The starting design is a helical minibinder of 74 residues that rests two helices and their connecting loop against Nicotinamidase 2 from Lipomycetaceae.

Target sequence: MAQITAQIRPIDLSTSALIVIDMQEHFREIAGCLLPSLIPIIDAFEEHNLPVIFTQHGHVKDADSSQLMKWWGRDNSIARFSPAWHLMSELEAHAPENNPKTFRIENKNRYDAFLNTDLEKILHQLQVDSVVVTGTMTNLCCETTARSAFNRDFYVYFPTDGNATLSTQMHGASILNLRYGFAQITTLDKIHRALSRLP

Starting binder: SSSEEELAALLERMFQEMMQLLGEDDEADPEDDQALLEFLQLLQRVEDGAPDAEQILKRMFEIIGDMAEKVARQ

Folding the sequences together gives this model.
Amino acid sequence: MAQITAQIRPIDLSTSALIVIDMQEHFREIAGCLLPSLIPIIDAFEEHNLPVIFTQHGHVKDADSSQLMKWWGRDNSIARFSPAWHLMSELEAHAPENNPKTFRIENKNRYDAFLNTDLEKILHQLQVDSVVVTGTMTNLCCETTARSAFNRDFYVYFPTDGNATLSTQMHGASILNLRYGFAQITTLDKIHRALSRLP
Amino acid sequence: SSSEEELAALLERMFQEMMQLLGEDDEADPEDDQALLEFLQLLQRVEDGAPDAEQILKRMFEIIGDMAEKVARQ
């Protein structure tokens, strides 16, 4: 009896958007190592006039009573507009506000970058049908957003070296589950090569 | 430099190689899910100080090697 397998396809980024999740100063120790390999990918998306969307996770002081806030507590949460909330400084030159296909989702306050934000509307207005999910943390915001994108009928690319978290076990577990039912697992190098093949 | 630091560095390199190979694989083969699961379990045992760490590392290299050979045939 043949085993059920996913119907993955060759990488096609012609109508893709890059989502750069929560690459903020707060996460520098965990995810700063991604910057050297992620920045060339951001530049390549921009060079091909493909959308790049940056998310910034944070809470509004005293107004946010989410389960997420209760779970971790205020002291372990990112206050919106604090120094820790800003994108890692290396990314500021690569996220110019004057690029019409560069977006910042600055009101994300859940793991899911789609929840209570304009992310889905932006992707639809840009006629995006697939997303490349990168950033931090692999098993929290990245995985949740990838699963949410899948459930919103986007094709999801998840590069193993474009996401970071606290441990190899958490990273590997996310990759295992995402690969089975939600995302095409890939690498940043394969993404870069697929961009180079675009007309 | 301690042998513990050298082992931790080796485990990290093996993990990154496994992640690289899994990302390079163009097939959705269910056997790769099982290989990743076994690899992660073995990695955890080495991190926990298993007395048979040398044999576990050898098995982890075999998993990596099998995956590399599979990817190369694509």

From the binder's first helix, Phe15 and Met19 meet target His171, while Leu36, Leu37 and Leu40 of the second lie along target Gly172 and Leu176. Binder Asp32 and Asp33 form salt bridges with target Arg179, and binder Asp26 forms one with target Lys190.

All structures here are computed predictions, and each outcome comes from evaluating the modelled interface, with nothing measured. Each candidate makes changes to the parent sequence, meaning the best binder so far, and is compared with it.

## Candidate 1: Leu22→Tyr + Glu47→Lys

Binder Leu22 rests against target Arg179, and Glu47 only grazes target Thr168 and Gln169. The changes are predicted to be harmless but bring no gain, so the parent sequence stays. Tyr22 reaches target Ile175 and Ile185 and hydrogen-bonds to Arg179, while Lys47 bonds to target Thr168. Contacts lost at binder Phe15 and Ala28 may offset these additions.

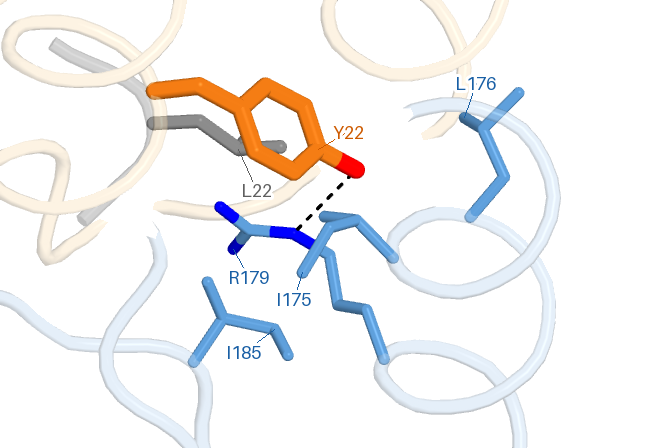
Leu22→Tyr, with the old side chain gray, the new one orange, and target Ile175, Arg179 and Ile185 blue. In every panel, a dashed line is a polar contact in that particular model; the text follows the consensus of the predictions, so the two can differ.

## Candidate 2: Glu24→Phe + Leu37→Tyr

Glu24 makes a backbone hydrogen bond to target Lys190, and Leu37 lies against target Leu176. This candidate is a much poorer predicted binder and is dropped. Phe24 keeps the backbone bond and touches target Thr187 and Lys190, but Tyr37 hardly meets Leu176. Losing that hydrophobic contact, or the negative charge near Lys190, could be responsible.

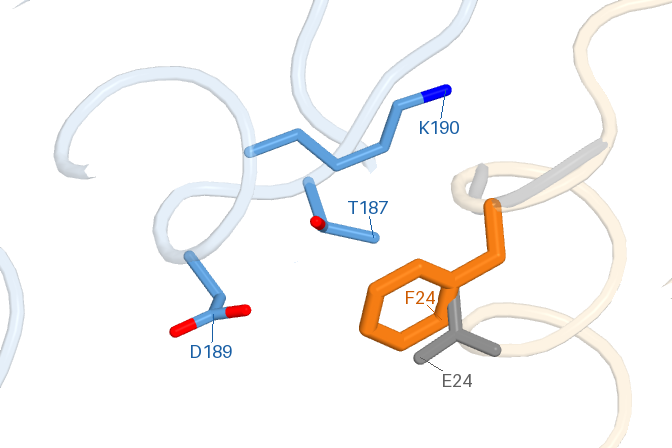
Glu24→Phe beside target Thr187, Asp189 and Lys190.

## Candidate 3: Phe15→Gln + Glu27→Met

Phe15 covers target Thr168, His171 and Gly172, while Glu27 in the loop has a backbone hydrogen bond to target Arg179. Together the changes are predicted to be very harmful. Met27 preserves its bond, and Gln15 hydrogen-bonds to Thr168 but leaves His171 and Gly172. A flexible amide probably makes a poor substitute for the broad ring.

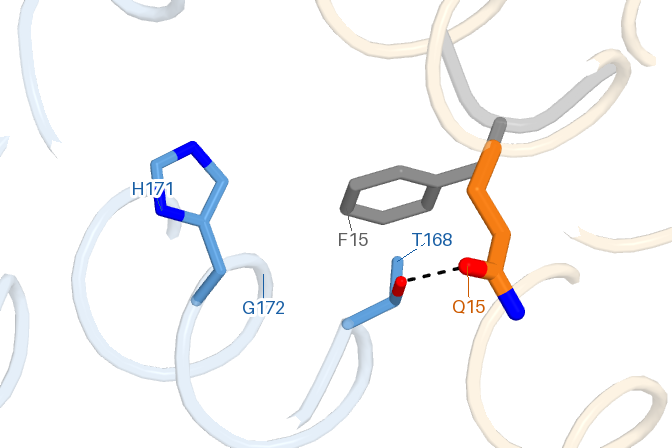
Phe15→Gln with target Thr168, His171 and Gly172.

## Candidate 4: Gln20→Tyr + Ala28→Pro

Gln20, on the first helix, only brushes target Thr160, Asp161 and Thr187; Ala28, in the loop, touches target Ala6 and Ile8. The result is a better predicted binder and becomes the parent sequence.

Tyr20 lies against Thr187 and hydrogen-bonds to target Asp189, and Pro28 retains the Ile8 contact. Binder Glu24 gains a hydrogen bond to Thr187, though Leu22 and Glu27 loosen their hold on target Arg179. Tyrosine seems to supply both a packing surface and a well-placed hydroxyl, and proline may stiffen the loop, but their contributions cannot be separated.

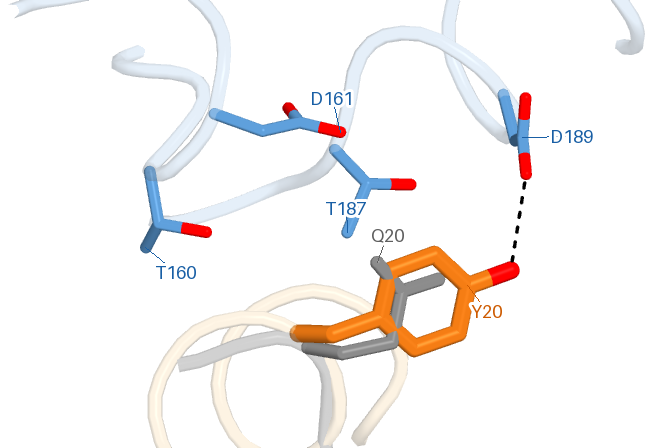
Gln20→Tyr among target Thr160, Asp161, Thr187 and Asp189.

## Candidate 5: Glu24→Lys + Leu43→His

Glu24 now hydrogen-bonds to target Thr187 and Lys190 and forms a salt bridge with Arg193. Leu43 skims target Thr168 and Gln169. This pair is predicted to be strongly harmful. Lys24 brings a positive charge close to Arg193, and binder Tyr20 loses its contacts with target Thr187 and Asp189. Repulsion plausibly disrupts this patch, outweighing the new hydrogen bond from His43 to target Gln169.

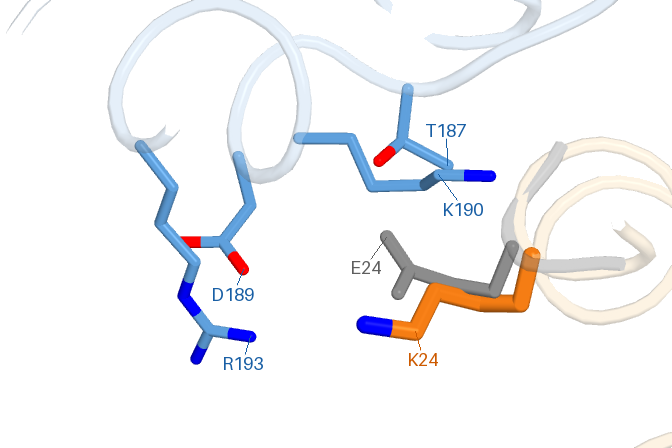
Glu24→Lys near target Thr187, Lys190 and Arg193.

## Candidate 6: Leu22→Phe + Asp25→Asn

In this parent sequence, Leu22 scarcely reaches target Arg179 and Ile185, and the loop's Asp25 scarcely reaches target Lys190. The changes are predicted to be helpful, and both are carried forward.

Phe22 settles against target Ile175, Arg179 and Ile185, and binder Pro28 now meets Arg179 too. Binder Glu24 trades its backbone bond to Lys190 for packing and sits near the like-charged target Asp189. The ring probably fills space between the isoleucines and the long arginine side chain. Asn25 stays peripheral, although it may share the credit.

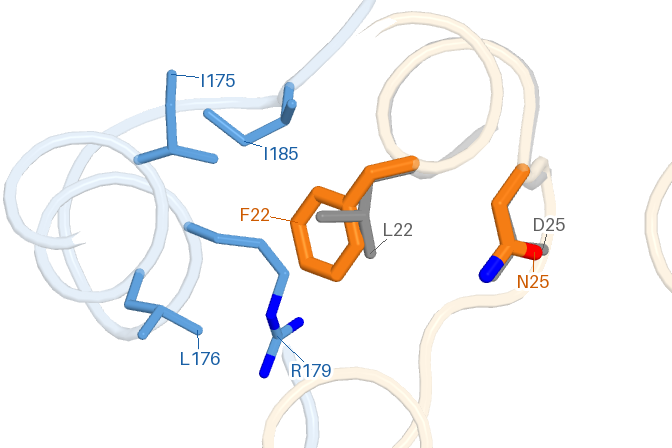
Leu22→Phe + Asp25→Asn, with target Ile175, Arg179 and Ile185.

## Candidate 7: Leu37→Ile + Glu54→Asp

Leu37 touches target Leu176, whereas Glu54, on the third helix, has no lasting target contact. Predicted binding is about the same, and neither change is kept. Ile37 still meets Leu176 and Asp54 stays clear of the interface, suggesting that a similar aliphatic side chain serves at position 37.

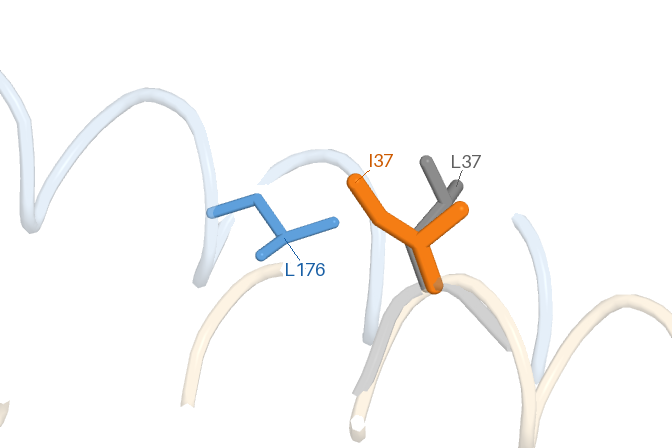
Leu37→Ile next to target Leu176.

## Candidate 8: Gln16→Lys + Phe22→Tyr

Gln16 has no stable partner on the target, while Phe22 sits against target Ile175, Arg179 and Ile185. These changes are predicted to be harmless, without displacing the parent sequence. Lys16 remains unengaged, and Tyr22 keeps the ring's contacts while adding a hydrogen bond to Arg179. The ring appears to matter more than the hydroxyl.

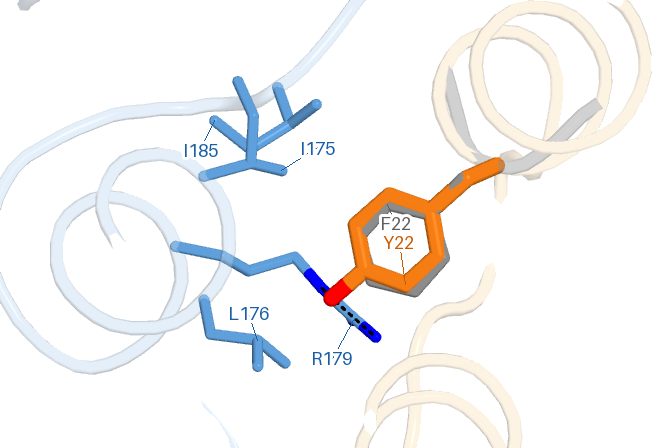
Phe22→Tyr among target Ile175, Arg179 and Ile185.

## Candidate 9: Phe15→His + Asp33→Phe

Phe15 lies on target Thr168 and His171; Asp33 touches target Leu176 and pairs with the charge of Arg179. A far poorer predicted binder results. It cannot be placed reliably on the target, so no new contacts explain the outcome. Removing a hydrophobic anchor and a salt bridge together may unsettle both helices.

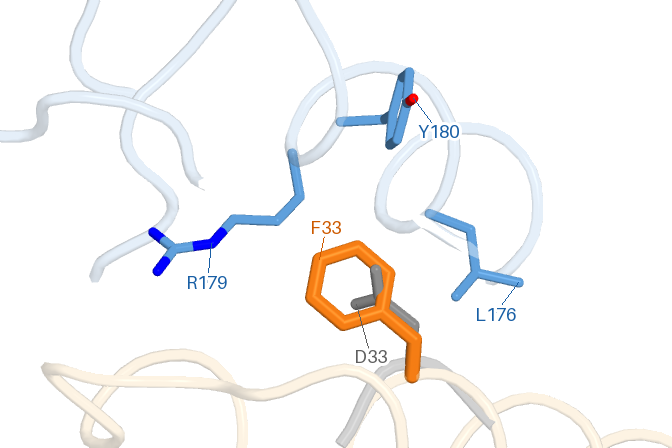
Asp33→Phe with target Leu176, Arg179 and Tyr180.

## Candidate 10: Phe15→Leu + Asp33→Glu

The same positions change: Phe15, over target Thr168 and His171, and Asp33, against target Leu176 and Arg179. The combination is predicted to be very harmful. Leu15 loses His171, and Glu33 keeps the salt bridge but loses Leu176. Hydrophobicity and charge are both preserved, so shape probably matters at one or both sites.

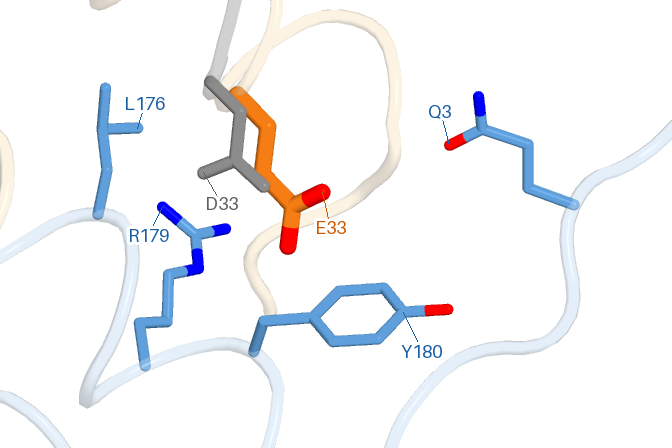
Asp33→Glu near target Gln3, Leu176, Arg179 and Tyr180.

## Candidate 11: Phe15→Gln + Glu47→Asn

Phe15 spans target Thr168 and His171, while Glu47 just brushes Thr168. This is a poorer predicted binder. Gln15 again bonds to Thr168 and gives up His171, and Asn47 only grazes target Gln169. The missing ring is the likelier cause, perhaps softened by a new contact between binder Met19 and target Ile175.

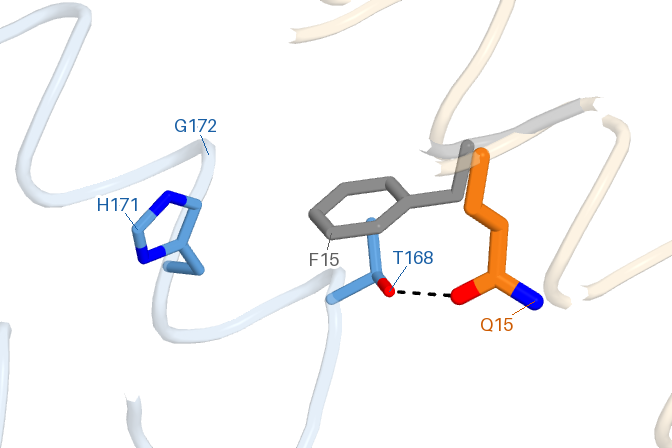
Phe15→Gln beside target Thr168, His171 and Gly172.

## Candidate 12: Phe15→Gln + Tyr20→Thr

Phe15 contacts target Thr168 and His171, and Tyr20 engages target Thr187 and Asp189. Replacing both is predicted to be severely harmful. Gln15 holds only Thr168, and the short Thr20 loses the Asp189 hydrogen bond and hardly reaches Thr187. The drop exceeds that of the previous candidate, which also carries Gln15, suggesting that Tyr20 contributes.

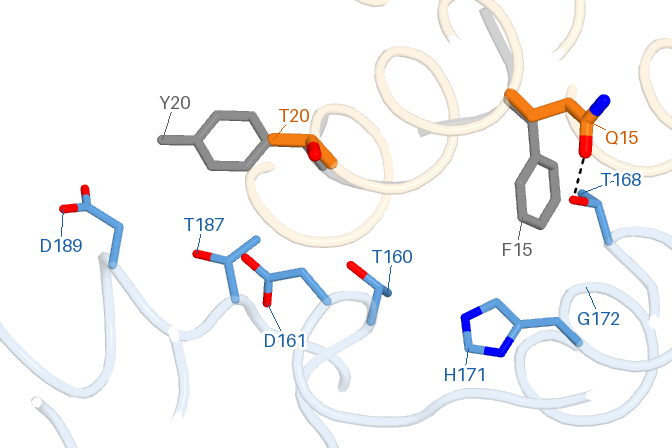
Phe15→Gln + Tyr20→Thr, with target Thr168, His171, Thr187 and Asp189.

## Candidate 13: Leu43→Ile + Glu54→Asp

Leu43 sits at the fringe of target Thr168 and Gln169, and Glu54 lies off the interface. The pair is predicted to be harmless, and the parent sequence stands. Ile43 and Asp54 are just as peripheral, which probably explains the tolerance, even though binder Phe22 slips off target Ile185.

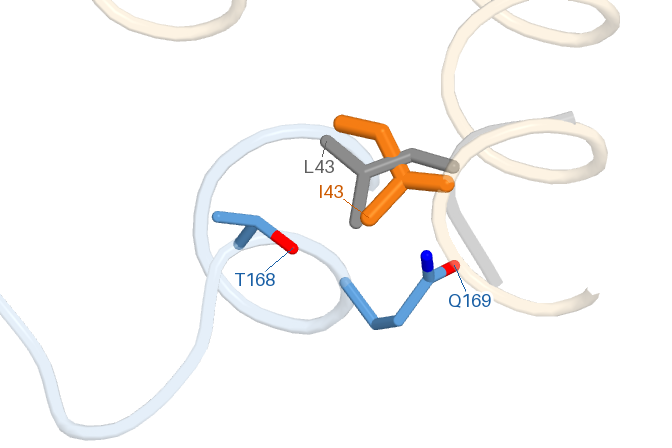
Leu43→Ile near target Thr168 and Gln169.

## Candidate 14: Phe22→Leu + Leu36→Lys

Phe22 occupies the patch formed by target Ile175, Arg179 and Ile185, and Leu36 leans on neighboring target Leu176. This candidate is a much poorer predicted binder, with no dependable bound arrangement from which to read contacts. Shrinking the ring and putting a charge against a hydrophobic surface could each contribute.

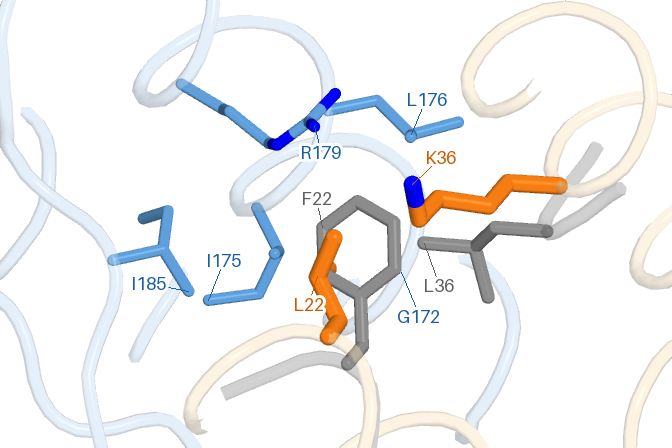
Phe22→Leu + Leu36→Lys, with target Ile175, Leu176, Arg179 and Ile185.

## Candidate 15: Phe22→Met + Leu40→Tyr

Phe22 touches target Ile175, Arg179 and Ile185; Leu40 covers target Gly172 and makes a backbone hydrogen bond to Gln169. The changes are predicted to be highly harmful. Met22 keeps only Arg179, while Tyr40 leaves Gly172 and bonds to the Gln169 backbone. Binder Pro28 and Asp33 also lose packing. Methionine may underfill its site while tyrosine crowds the target helix.

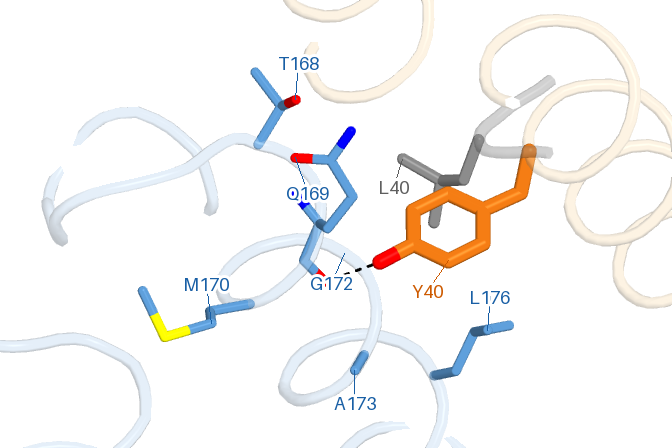
Leu40→Tyr along target Thr168, Gln169, Gly172 and Ala173.

## Candidate 16: Pro30→Lys + Leu40→His

Pro30 begins the second helix and touches target Gln3 and Thr5, and Leu40 sits over target Gly172. The outcome is a far poorer predicted binder. Lys30 finds no steady partner; His40 stays on Gly172 and bonds to the backbone of target Thr168. Either the lost proline contacts or a polar ring in leucine's place could account for this.

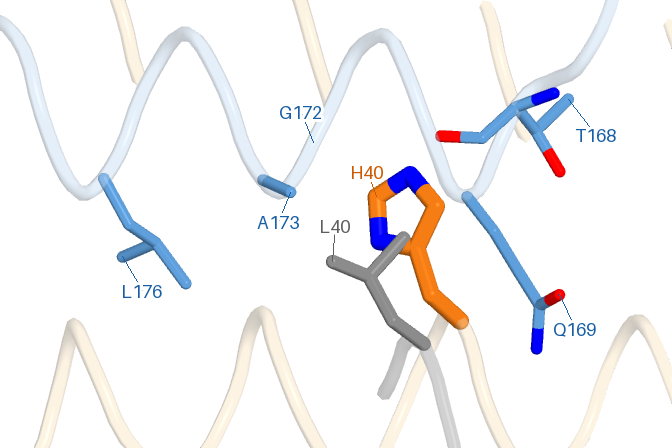
Leu40→His beside target Thr168, Gln169 and Gly172.

## Candidate 17: Gln44→Tyr + Glu47→Tyr

Farther along the second helix, Gln44 rests on target Gln169 and Glu47 grazes target Thr168. The two tyrosines are predicted to be very harmful together. Tyr44 still touches Gln169 and Tyr47 remains marginal, while binder Leu40 loses its backbone bond to Gln169. These modest differences do not explain so large a drop.

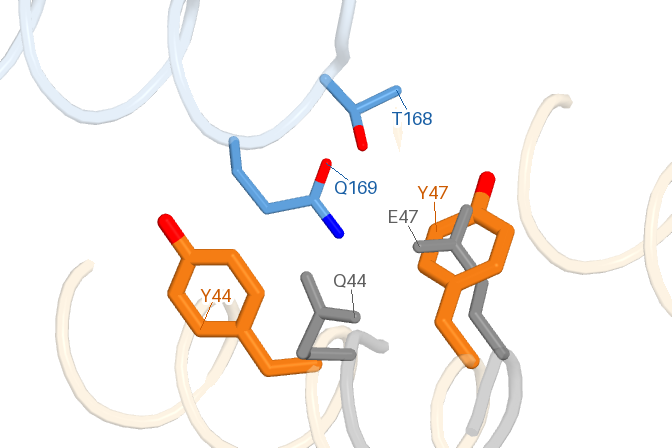
Gln44→Tyr + Glu47→Tyr, with target Thr168 and Gln169.

## Candidate 18: Leu40→Phe + Leu43→Asn

Leu40 contacts target Gly172 and Gln169, while Leu43 lightly meets target Thr168 and Gln169. Changing them gives a much poorer predicted binder. Phe40 lies on Thr168 and Gly172 without the backbone bond to Gln169, and Asn43 hydrogen-bonds to Thr168. Binder Asp33 loses packing against target Arg179. Glycine lets helices approach closely, and a rigid ring may disturb that fit.

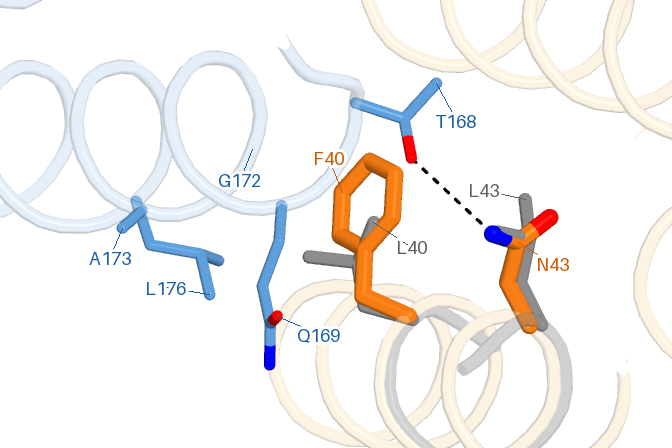
Leu40→Phe + Leu43→Asn, with target Thr168, Gln169 and Gly172.

## The resulting design

Candidate 6 is the best design overall and a far better predicted binder than the start. It carries Gln20→Tyr + Leu22→Phe + Asp25→Asn + Ala28→Pro, and its interface is modelled with confidence.

Final binder: SSSEEELAALLERMFQEMMYLFGENDEPDPEDDQALLEFLQLLQRVEDGAPDAEQILKRMFEIIGDMAEKVARQ

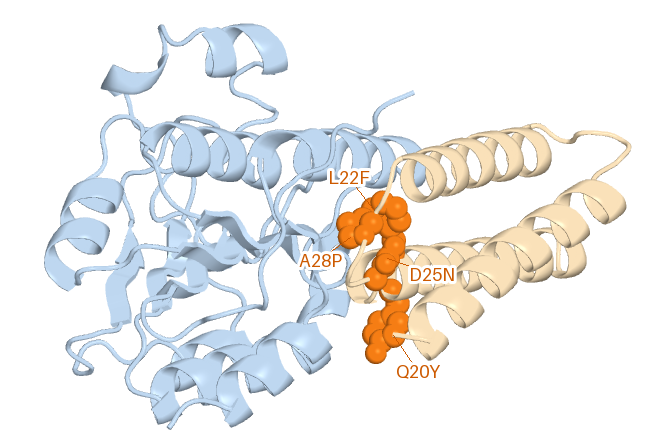
The final complex, with the target pale blue, the binder pale orange and side chains that differ from the start as orange spheres.

## What this target wants

The predictions favor aromatic side chains along the binder's first helix: Phe15 over target Thr168 and His171, Tyr20 reaching target Thr187 and Asp189, and Phe or Tyr at 22 against target Ile175, Arg179 and Ile185. The gain involving position 22 appears with Tyr20, Asn25 and Pro28 present, so it may depend on that setting. Acidic residues suit the target's positive charges, with binder Glu24, Asp26 and Asp33 facing Arg193, Lys190 and Arg179, respectively.

On the second helix, the predictions favor aliphatic side chains, with Leu36 and Leu or Ile at 37 against target Leu176, and Leu40 over target Gly172. Peripheral binder positions 16, 43 and 54 tolerate Lys, Ile and Asp, respectively.

Because the changes come in pairs, individual warnings are inferences. The predictions disfavor designs that replace binder Phe15, Pro30 or Asp33, put lysine at 24 or 36, or add rings at 24, 37, 40 or both 44 and 47. A new hydrogen bond does not appear to make up for lost packing on this surface.